Notebook: minibinder mutations against a CheX-like domain

The target is a chemotaxis phosphatase CheX-like domain-containing protein from Planctomycetota.

Target sequence: MAPDSMMENIALDIAESTKILFETMVMLDLQHTASFLTDDNHIKTDIIGMVSFTGKYYGVIALFCSQKFSLKIASNLLMTEVTQLTMEVKDAIGEIAKMIADTVRMKISAYYGDMHLSVPVVITGGSISITAINDYPAISDATLSCFSSDPWLIMPFTSHNEKFNIGLLLKESNK

Starting minibinder, the first template: FALRINVNNYIIEDDFDGEKTTLYVYRVDIDEDGNIIDNPKLVGVLRSDSEDGPEKKYEDGEEVEVYLSR

Modelled complex:
């Protein structure tokens, strides 16, 4: 599903800033393609790095990447070869997620208001699904099949045949 | 505000109040169609304002690692 023109412009700004961030800080070239909206909250990825935000809107900025690509990011940031998914790799992914989230905050605050960012969360595992929840019952009282999800805006990238995605999830508070 | 993340047999609830993050990690039993078939069991809590370690590893079934970066 294609985003509307405002979201398309926001996605392009985020994608271009991310490309610059990787070129200058990670020393990796990124290519990006058209952003899209998806209701599919099942994403096959090895690693998520994410930052939540609150304010007039709630949401998440997330990066999704393979383990192989996370090791490349960490190796370049640390200027040494890293071959295992250590705490230092997770720190590196968290730092990238934070930098992207700061950029997103700067780009979208005029549309969505001031935002408070969380510390980064890095999760490794298999298939991941993510749902934003406001005023829903406790986890013990609900099933995952009952949750509705706002669409994710996905901004796809590639670098040397590795795939990398940034996702943005926005939800207006108290809606 | 809460975000629920399903990874393997775990649900991670990310609760960010604008200042502090709390992660609640639940173990769930899931049927072959992906539906929860039993009550979730709380197996871990990670807090951004705690001096406990930032990483927890959950290994009953497929491995999941949760890391709270500072």
């Amino acid at each position: 599903m294609a985003p509307d023109s405002m979201m398309e412009n926001i996605a392009l700004d985020i994608a271009e800033s991310t490309k610059i961030l990787f070129e200058t800080m990670v020393m990796l070239d990124l290519q990006h393609t058209a952003s899209f909206l998806t209701d599919d909250n099942h994403i096959k990825t090895d690693i998520i790095g994410m930052v939540s935000f609150t304010g007039k809107y709630y949401g998440v900025i997330a990066l999704f990447c393979s383990q192989k690509f996370s090791l490349k990011i960490a190796s370049n940031l640390l200027m040494t070869e890293v071959t295992q998914l250590t705490m230092e790799v997770k720190d590196a992914i968290g730092e990238i997620a934070k930098m992207i989230a700061d950029t997103v905050r700067m780009k979208i605050s005029a549309y969505y208001g001031d935002m408070h960012l969380s510390v980064p969360v890095v999760i490794t595992g298999g298939s991941i699904s993510i749902t934003a929840i406001n005023d829903y019952p406790a986890i013990s009282d609900a099933t995952l099949s009952c949750f509705s999800s706002d669409p994710w805006l996905i901004m796809p990238f590639t670098s040397h045949n590795e795939k990398f995605n940034i996702g943005l999830l926005l939800k207006e508070s108290n809606k | 505000f809460a975000l629920r993340i399903n990874v393997n047999n775990y649900i991670i609830e990310d609760d960010f109040d604008g200042e502090k993050t709390t992660l609640y990690v639940y173990r769930v039993d899931i049927d072959e169609d992906g539906n929860i078939i039993d009550n979730p069991k709380l197996v871990g809590v990670l807090r951004s304002d705690s001096e406990d370690g930032p990483e927890k590893k959950y290994e009953d079934g497929e491995e999941v690692e949760v890391y709270l970066s500072r």

Every structure and every effect on binding below comes from computation, not from a bench measurement.

1. Mutations A2V and E55Y. On the binder's first strand, A2 shared a backbone-backbone H-bond with the target's I133. On strand 5, E55 lay against the target's helix residue K90 and formed a salt bridge with it. The binder with A2V and E55Y should bind the target more avidly than the template, by prediction, so it became the new template. V2 kept the backbone bond, while Y55 gave up K90 for the target's M87. A likely reason is extra hydrophobic surface at both positions, though the pair can't be separated.

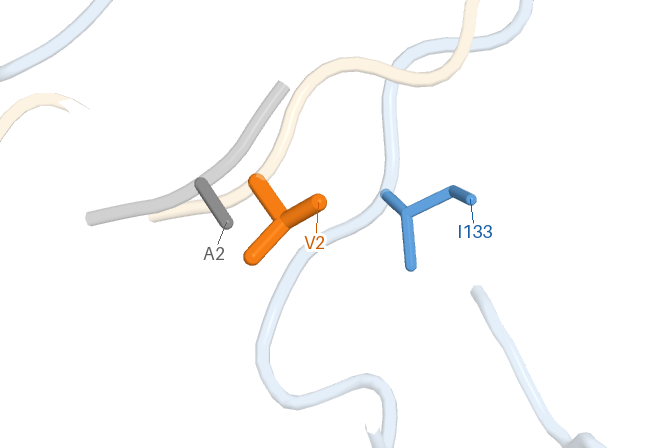
Close-up of A2V, with the old side chain in gray, the new one in orange and the target's I133 in blue. Only one of the repeated predictions is pictured each time, with dashes for its possible hydrogen bonds; the text counts only contacts that most of the models share.

2. Looked at G53I and Y67R today. G53, in a binder loop, had no steady contact with the target. Y67, on the last strand, rested on the target's M87, K90, D91 and V122, with a side-chain H-bond to D91 and a backbone-backbone one with V122. Predicted call: reduces binding. The template stayed. I53 still found no partner. R67 formed a salt bridge with D91 and kept M87 and the backbone bond, but lost its packing against K90 and V122. Arginine has no aromatic ring to spread over this patch, which may be the cost.

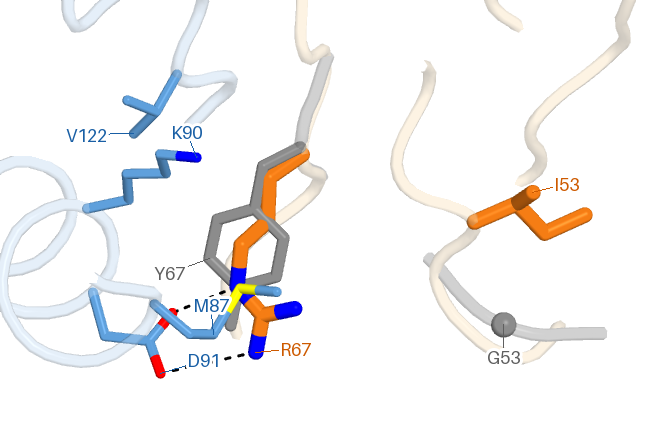
Close-up of Y67R and G53I, with the target's M87, K90, D91 and V122.

3. Logged N6E, N8D and Y67R. N6 paired backbone to backbone with the target's S129, the side chain of N8 reached the backbone of G126, and Y67 held the helix patch described above. Predicted affinity for the target: worsened, and by a wide margin. The mutant was dropped. E6 kept its backbone bond and D8 added bonds to S127, yet R67 only brushed K90. Losing the tyrosine's contacts probably hurt, since arginine and K90 are both positively charged, but three mutations arrived together.

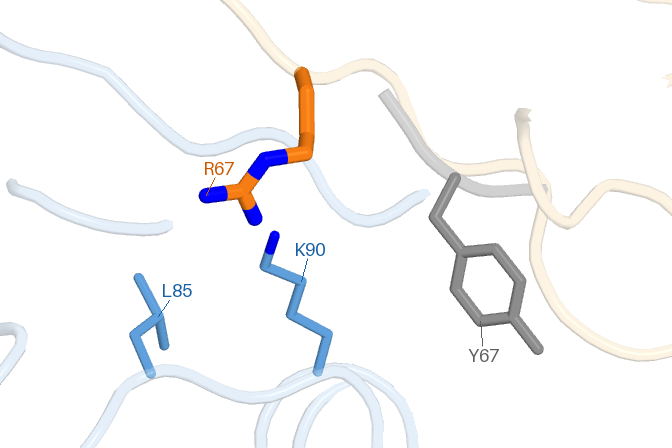
Close-up of Y67R, the old binder laid onto the new pose, with the target's L85 and K90.

4. Mutations G18S and E65R. G18, in a binder loop, grazed the target's T54 and H116. E65, on strand 6, formed a salt bridge with K90 and a backbone-backbone H-bond with T124. Annotation for the binder: the pair is predicted to make it bind the target far worse. The template was kept. Neither new residue could be placed reliably against the target, so new contacts can't be read. E65R does swap a charge that attracts K90 for one that repels it, a plausible cause.

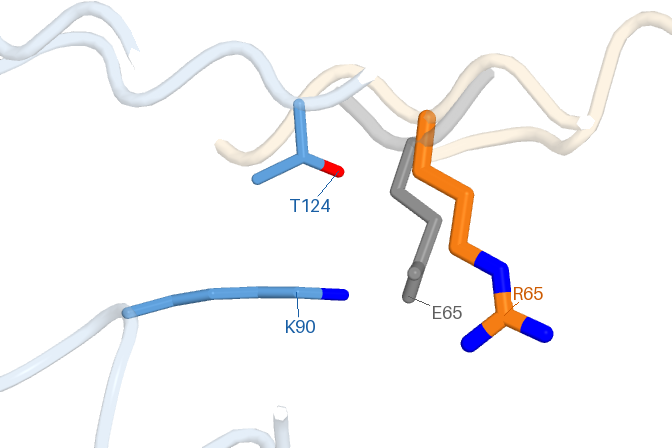
Close-up of E65R, with the target's K90 and T124.

5. Mutations V7A and L23E. V7, at the end of the first strand, sat against the target's I123, G125 and I128; L23, on strand 3, covered V121. The binder with V7A and L23E should bind the target much less avidly than the template, according to the model, and it was set aside. The predicted placement was too uncertain to trust any new contact. Both mutations remove hydrophobic bulk facing hydrophobic target residues, and L23E also adds a charge there, which may explain the drop.

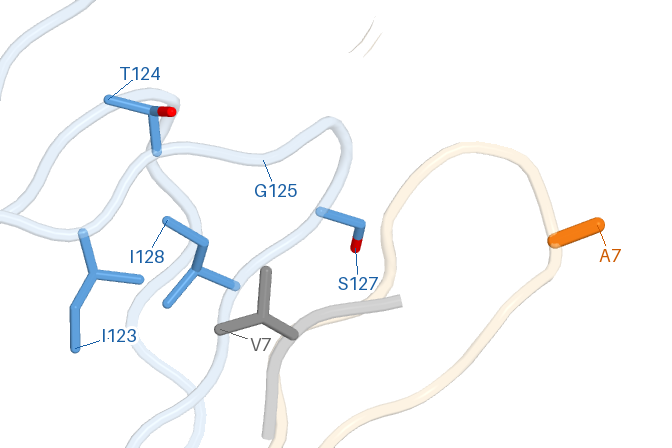
Close-up of V7A, the variant laid onto the earlier design's pose, with the target's I123, T124, G125, S127 and I128.

6. Looked at F1M, N8D and Y55E today. F1 rested on the target's Y58, G59 and V60, N8 bonded to the backbone of G126, and Y55 lay on M87. Predicted call: reduces binding. The template didn't change. M1 kept only Y58, D8 gained bonds to S127, and E55 regained its salt bridge with K90. V7 also lost I123. The recovered salt bridge evidently didn't make up for the rest, perhaps because hydrophobic contact shrank.

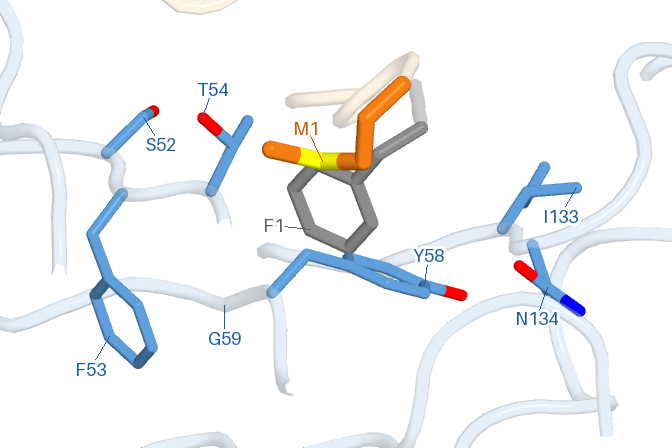
Close-up of F1M, with the target's S52, F53, T54, Y58, G59, I133 and N134.

7. Logged N6S and Y26I. N6 contributed its backbone-backbone H-bond with S129, and Y26, on strand 3, leaned on the target's I139. Predicted affinity for the target: worsened. The template carried on. S6 and I26 kept exactly those contacts; the only listed loss was V7 against I123. That is thin evidence, and the contacts don't really explain the result.

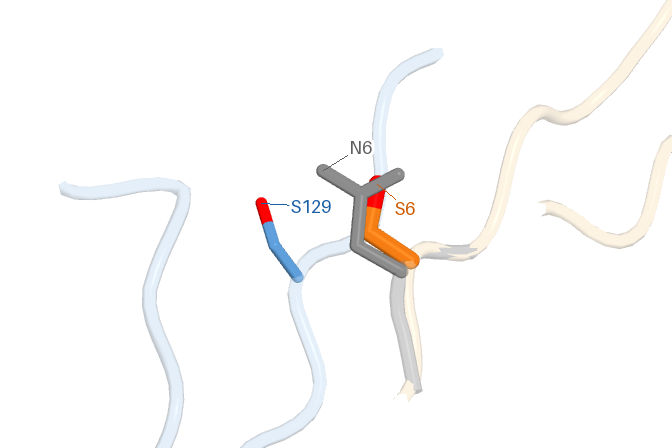
Close-up of N6S, with the target's S129.

8. Mutations V2T and D14M. V2 held its backbone-backbone H-bond with I133, and D14, on strand 2, sat against the target's M50. Annotation for the binder: the pair is predicted to make it bind the target worse. It wasn't carried forward. M14 added V121 to M50, but T2 lost its steady contact, V7 lost I123 and N8 lost its bond to G126. Threonine is more polar than valine, which may suit the neighborhood of I133 less well.

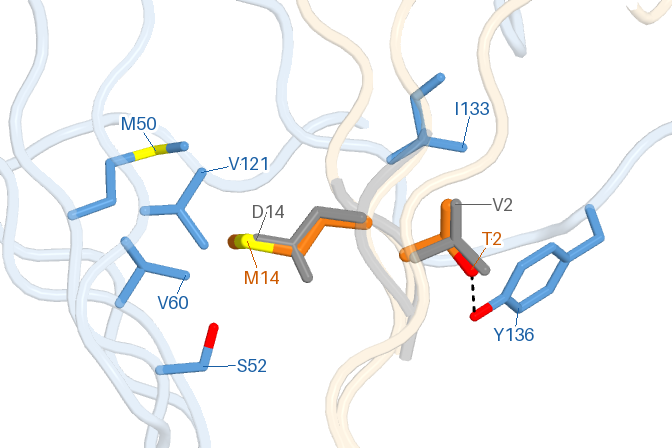
Close-up of D14M and V2T, with the target's M50, S52, V60, V121, I133 and Y136.

9. Mutations V2A and Y26F. V2 again had the backbone bond with I133, and Y26 the contact with I139. The binder with V2A and Y26F should bind the target less avidly than the template, the prediction says, so the template stood. A2 merely brushed F147, F26 had no steady partner, and N8 lost its bond to G126. Alanine's smaller side chain may anchor this end of the strand less well, though Y26F could share the blame.

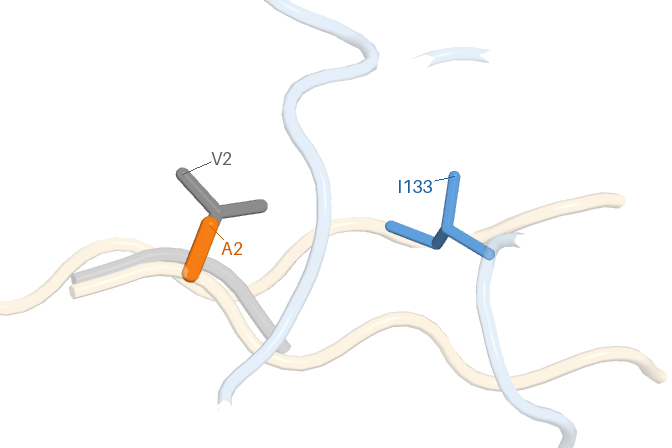
Close-up of V2A, with the target's I133.

10. Looked at N6E and N39E today. N6 offered the backbone-backbone H-bond with S129; N39, in a loop, had no steady contact. Predicted call: enhances binding. This mutant became the new template. E6 kept the backbone bond and E39 still touched nothing steadily. Elsewhere, V2 now rested on I133 and A138 and the side chain of E65 bonded to T124, while V7 lost I123. These gains lie away from both mutations, so the contacts don't show how either one helped.

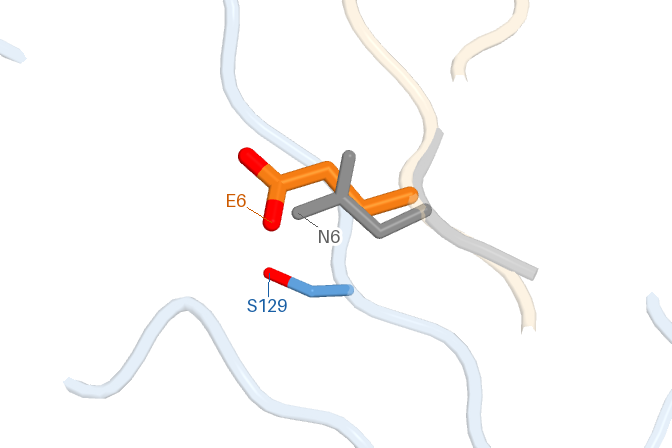
Close-up of N6E, with the target's S129.

11. Logged D14Y and Y67R. D14 sat against M50, and Y67 covered M87, K90, D91 and V122 with its H-bonds to D91 and V122. Predicted affinity for the target: worsened, heavily. The template remained. Y14 reached M50, S52 and V121 and bonded to S52; R67 traded its ring for a salt bridge with D91. V2 lost A138 and E65 lost its side-chain bond to T124. Y14 gained contacts, so the size of the drop isn't explained by them.

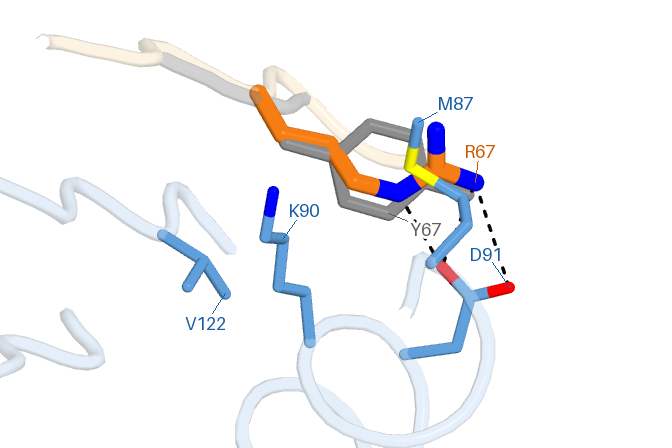
Close-up of Y67R, with the target's M87, K90, D91 and V122.

12. Mutations F1M, P54N and S69I. F1 lay on Y58 and G59, P54 had no steady contact, and S69, near the binder's end, both touched P120 and paired with it backbone to backbone. Annotation for the binder: the three are predicted to make it bind the target better. They were carried into a new template. M1 kept Y58 and G59 and added F147, N54 stayed free, and I69 kept P120. L68 gained V119, while Y67 lost its packing on V122. Methionine's flexible, hydrophobic chain may suit this patch, but no single mutation can claim the gain.

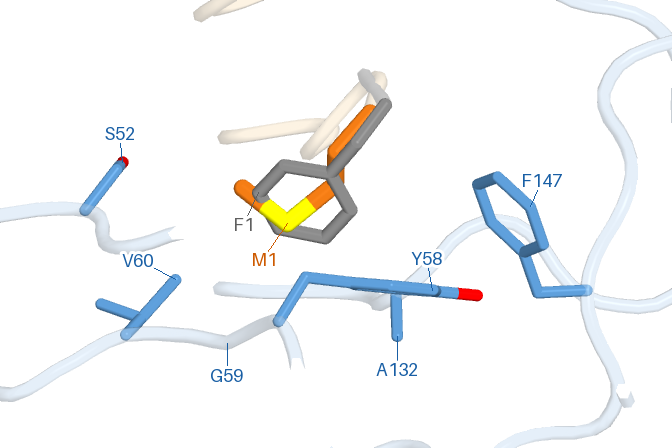
Close-up of F1M, with the target's S52, Y58, G59, V60, A132 and F147.

13. Mutations D14Y and Y67R, now on the new template. D14 touched M50 and bonded to S52; Y67 lay on M87, K90 and D91, with H-bonds to D91 and V122. The binder with D14Y and Y67R should bind the target far less avidly than the template, as modelled, and it was rejected. Y14 again gained neighbors and R67 again paired with D91, but E13 lost its bonds to S140 and V2 lost A138. Lost polar contacts at S140 may be part of the cost.

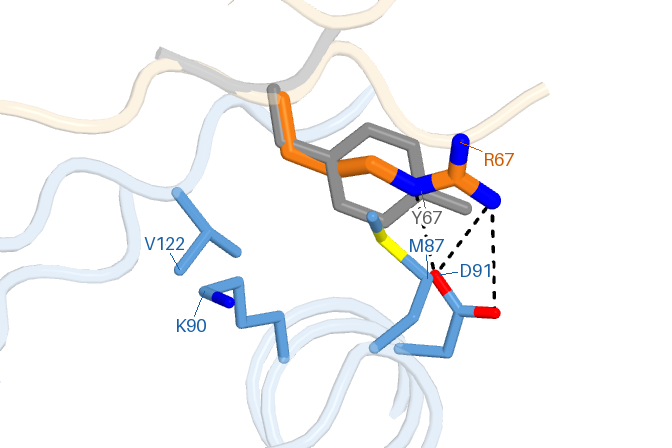
Close-up of Y67R on the newer template, with the target's M87, K90, D91 and V122.

14. Looked at V66L and Y67R today. V66, on strand 6, only grazed V122; Y67 had the contacts just described. Predicted call: reduces binding. The template held. L66 settled on I123, and R67 kept M87, K90 and the D91 salt bridge. Even so, I12 lost I123 and both V2 and E13 lost A138. Arginine's missing ring and its positive charge beside K90 may again have counted against it.

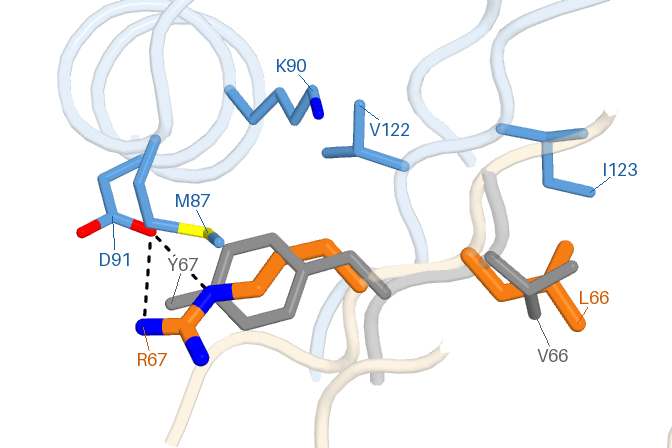
Close-up of Y67R and V66L, with the target's M87, K90, D91, V122 and I123.

15. Logged G18S and S48F. G18 grazed T54 and H116, and S48, in another loop, grazed V119. Predicted affinity for the target: worsened, by a large step. The template was retained. F48 did gain a firm contact with V119, but S18 only skimmed T54, V2 lost I133, and E13 lost A138 and its bond to the backbone of S140. Serine allows a loop less backbone freedom than glycine, which might matter here.

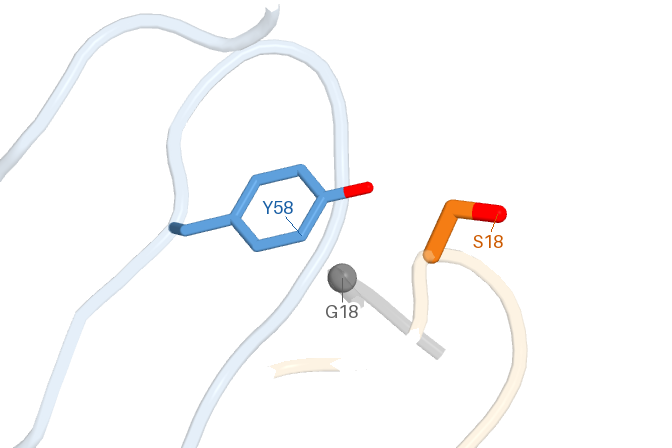
Close-up of G18S, the old binder laid onto the new pose, with the target's Y58.

16. Mutations R4K and L68A. R4, on strand 1, paired backbone to backbone with T131 and rested on I133; L68, on strand 6, covered V119. Annotation for the binder: the pair is predicted to make it bind the target worse. The template was unchanged. K4 kept both contacts, whereas A68 only skimmed P120 and V121. Alanine is probably too small to fill leucine's place on V119.

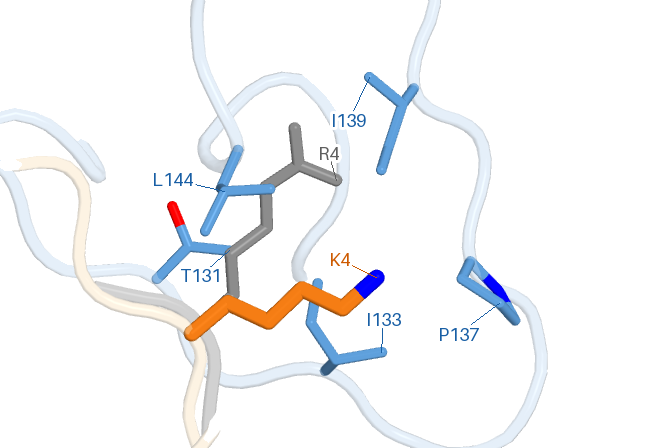
Close-up of R4K, with the target's T131, I133, P137, I139 and L144.

The best design is therefore the mutant from paragraph 12, predicted to bind far better than the starting minibinder. It differs from the start by F1M, A2V, N6E, N39E, P54N, E55Y and S69I.

Final minibinder: MVLRIEVNNYIIEDDFDGEKTTLYVYRVDIDEDGNIIDEPKLVGVLRSDSEDGNYKKYEDGEEVEVYLIR

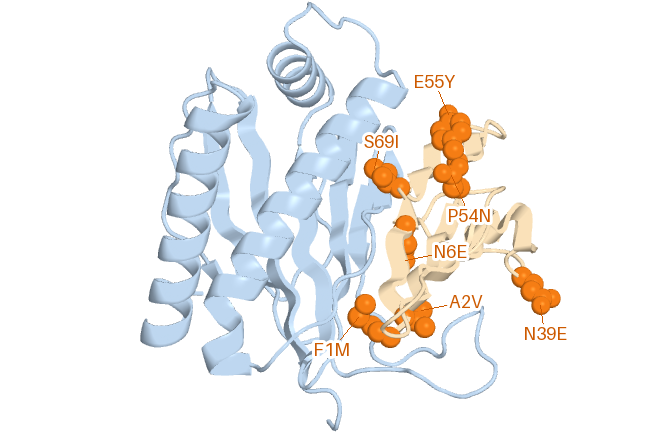
The whole final complex, target pale blue and binder pale orange, with side chains that differ from the start as orange spheres.

What the predictions favor for this target is a first binder strand that pairs with target strand residues S129 and T131 and carries hydrophobic side chains: M1 near Y58, G59 and F147, V2 near I133, and L3, I5 and V7 along the same face. At position 6 the backbone does the touching, and glutamate was accepted in the best design. On the last strand, they favor an aromatic, H-bonding tyrosine at 67 over the target's M87, K90 and D91; every mutant with Y67R fell, though always in company. Next to it, a negative E65 suits K90, and a leucine at 68 suits V119. Tyrosine at 55, against M87, came with a gain, and returning to glutamate came with a loss. The predictions advise against positive charge near K90, charge or lost bulk facing V121 and I123, and substitutions at G18 or D14, with the caution that none of these was tested alone.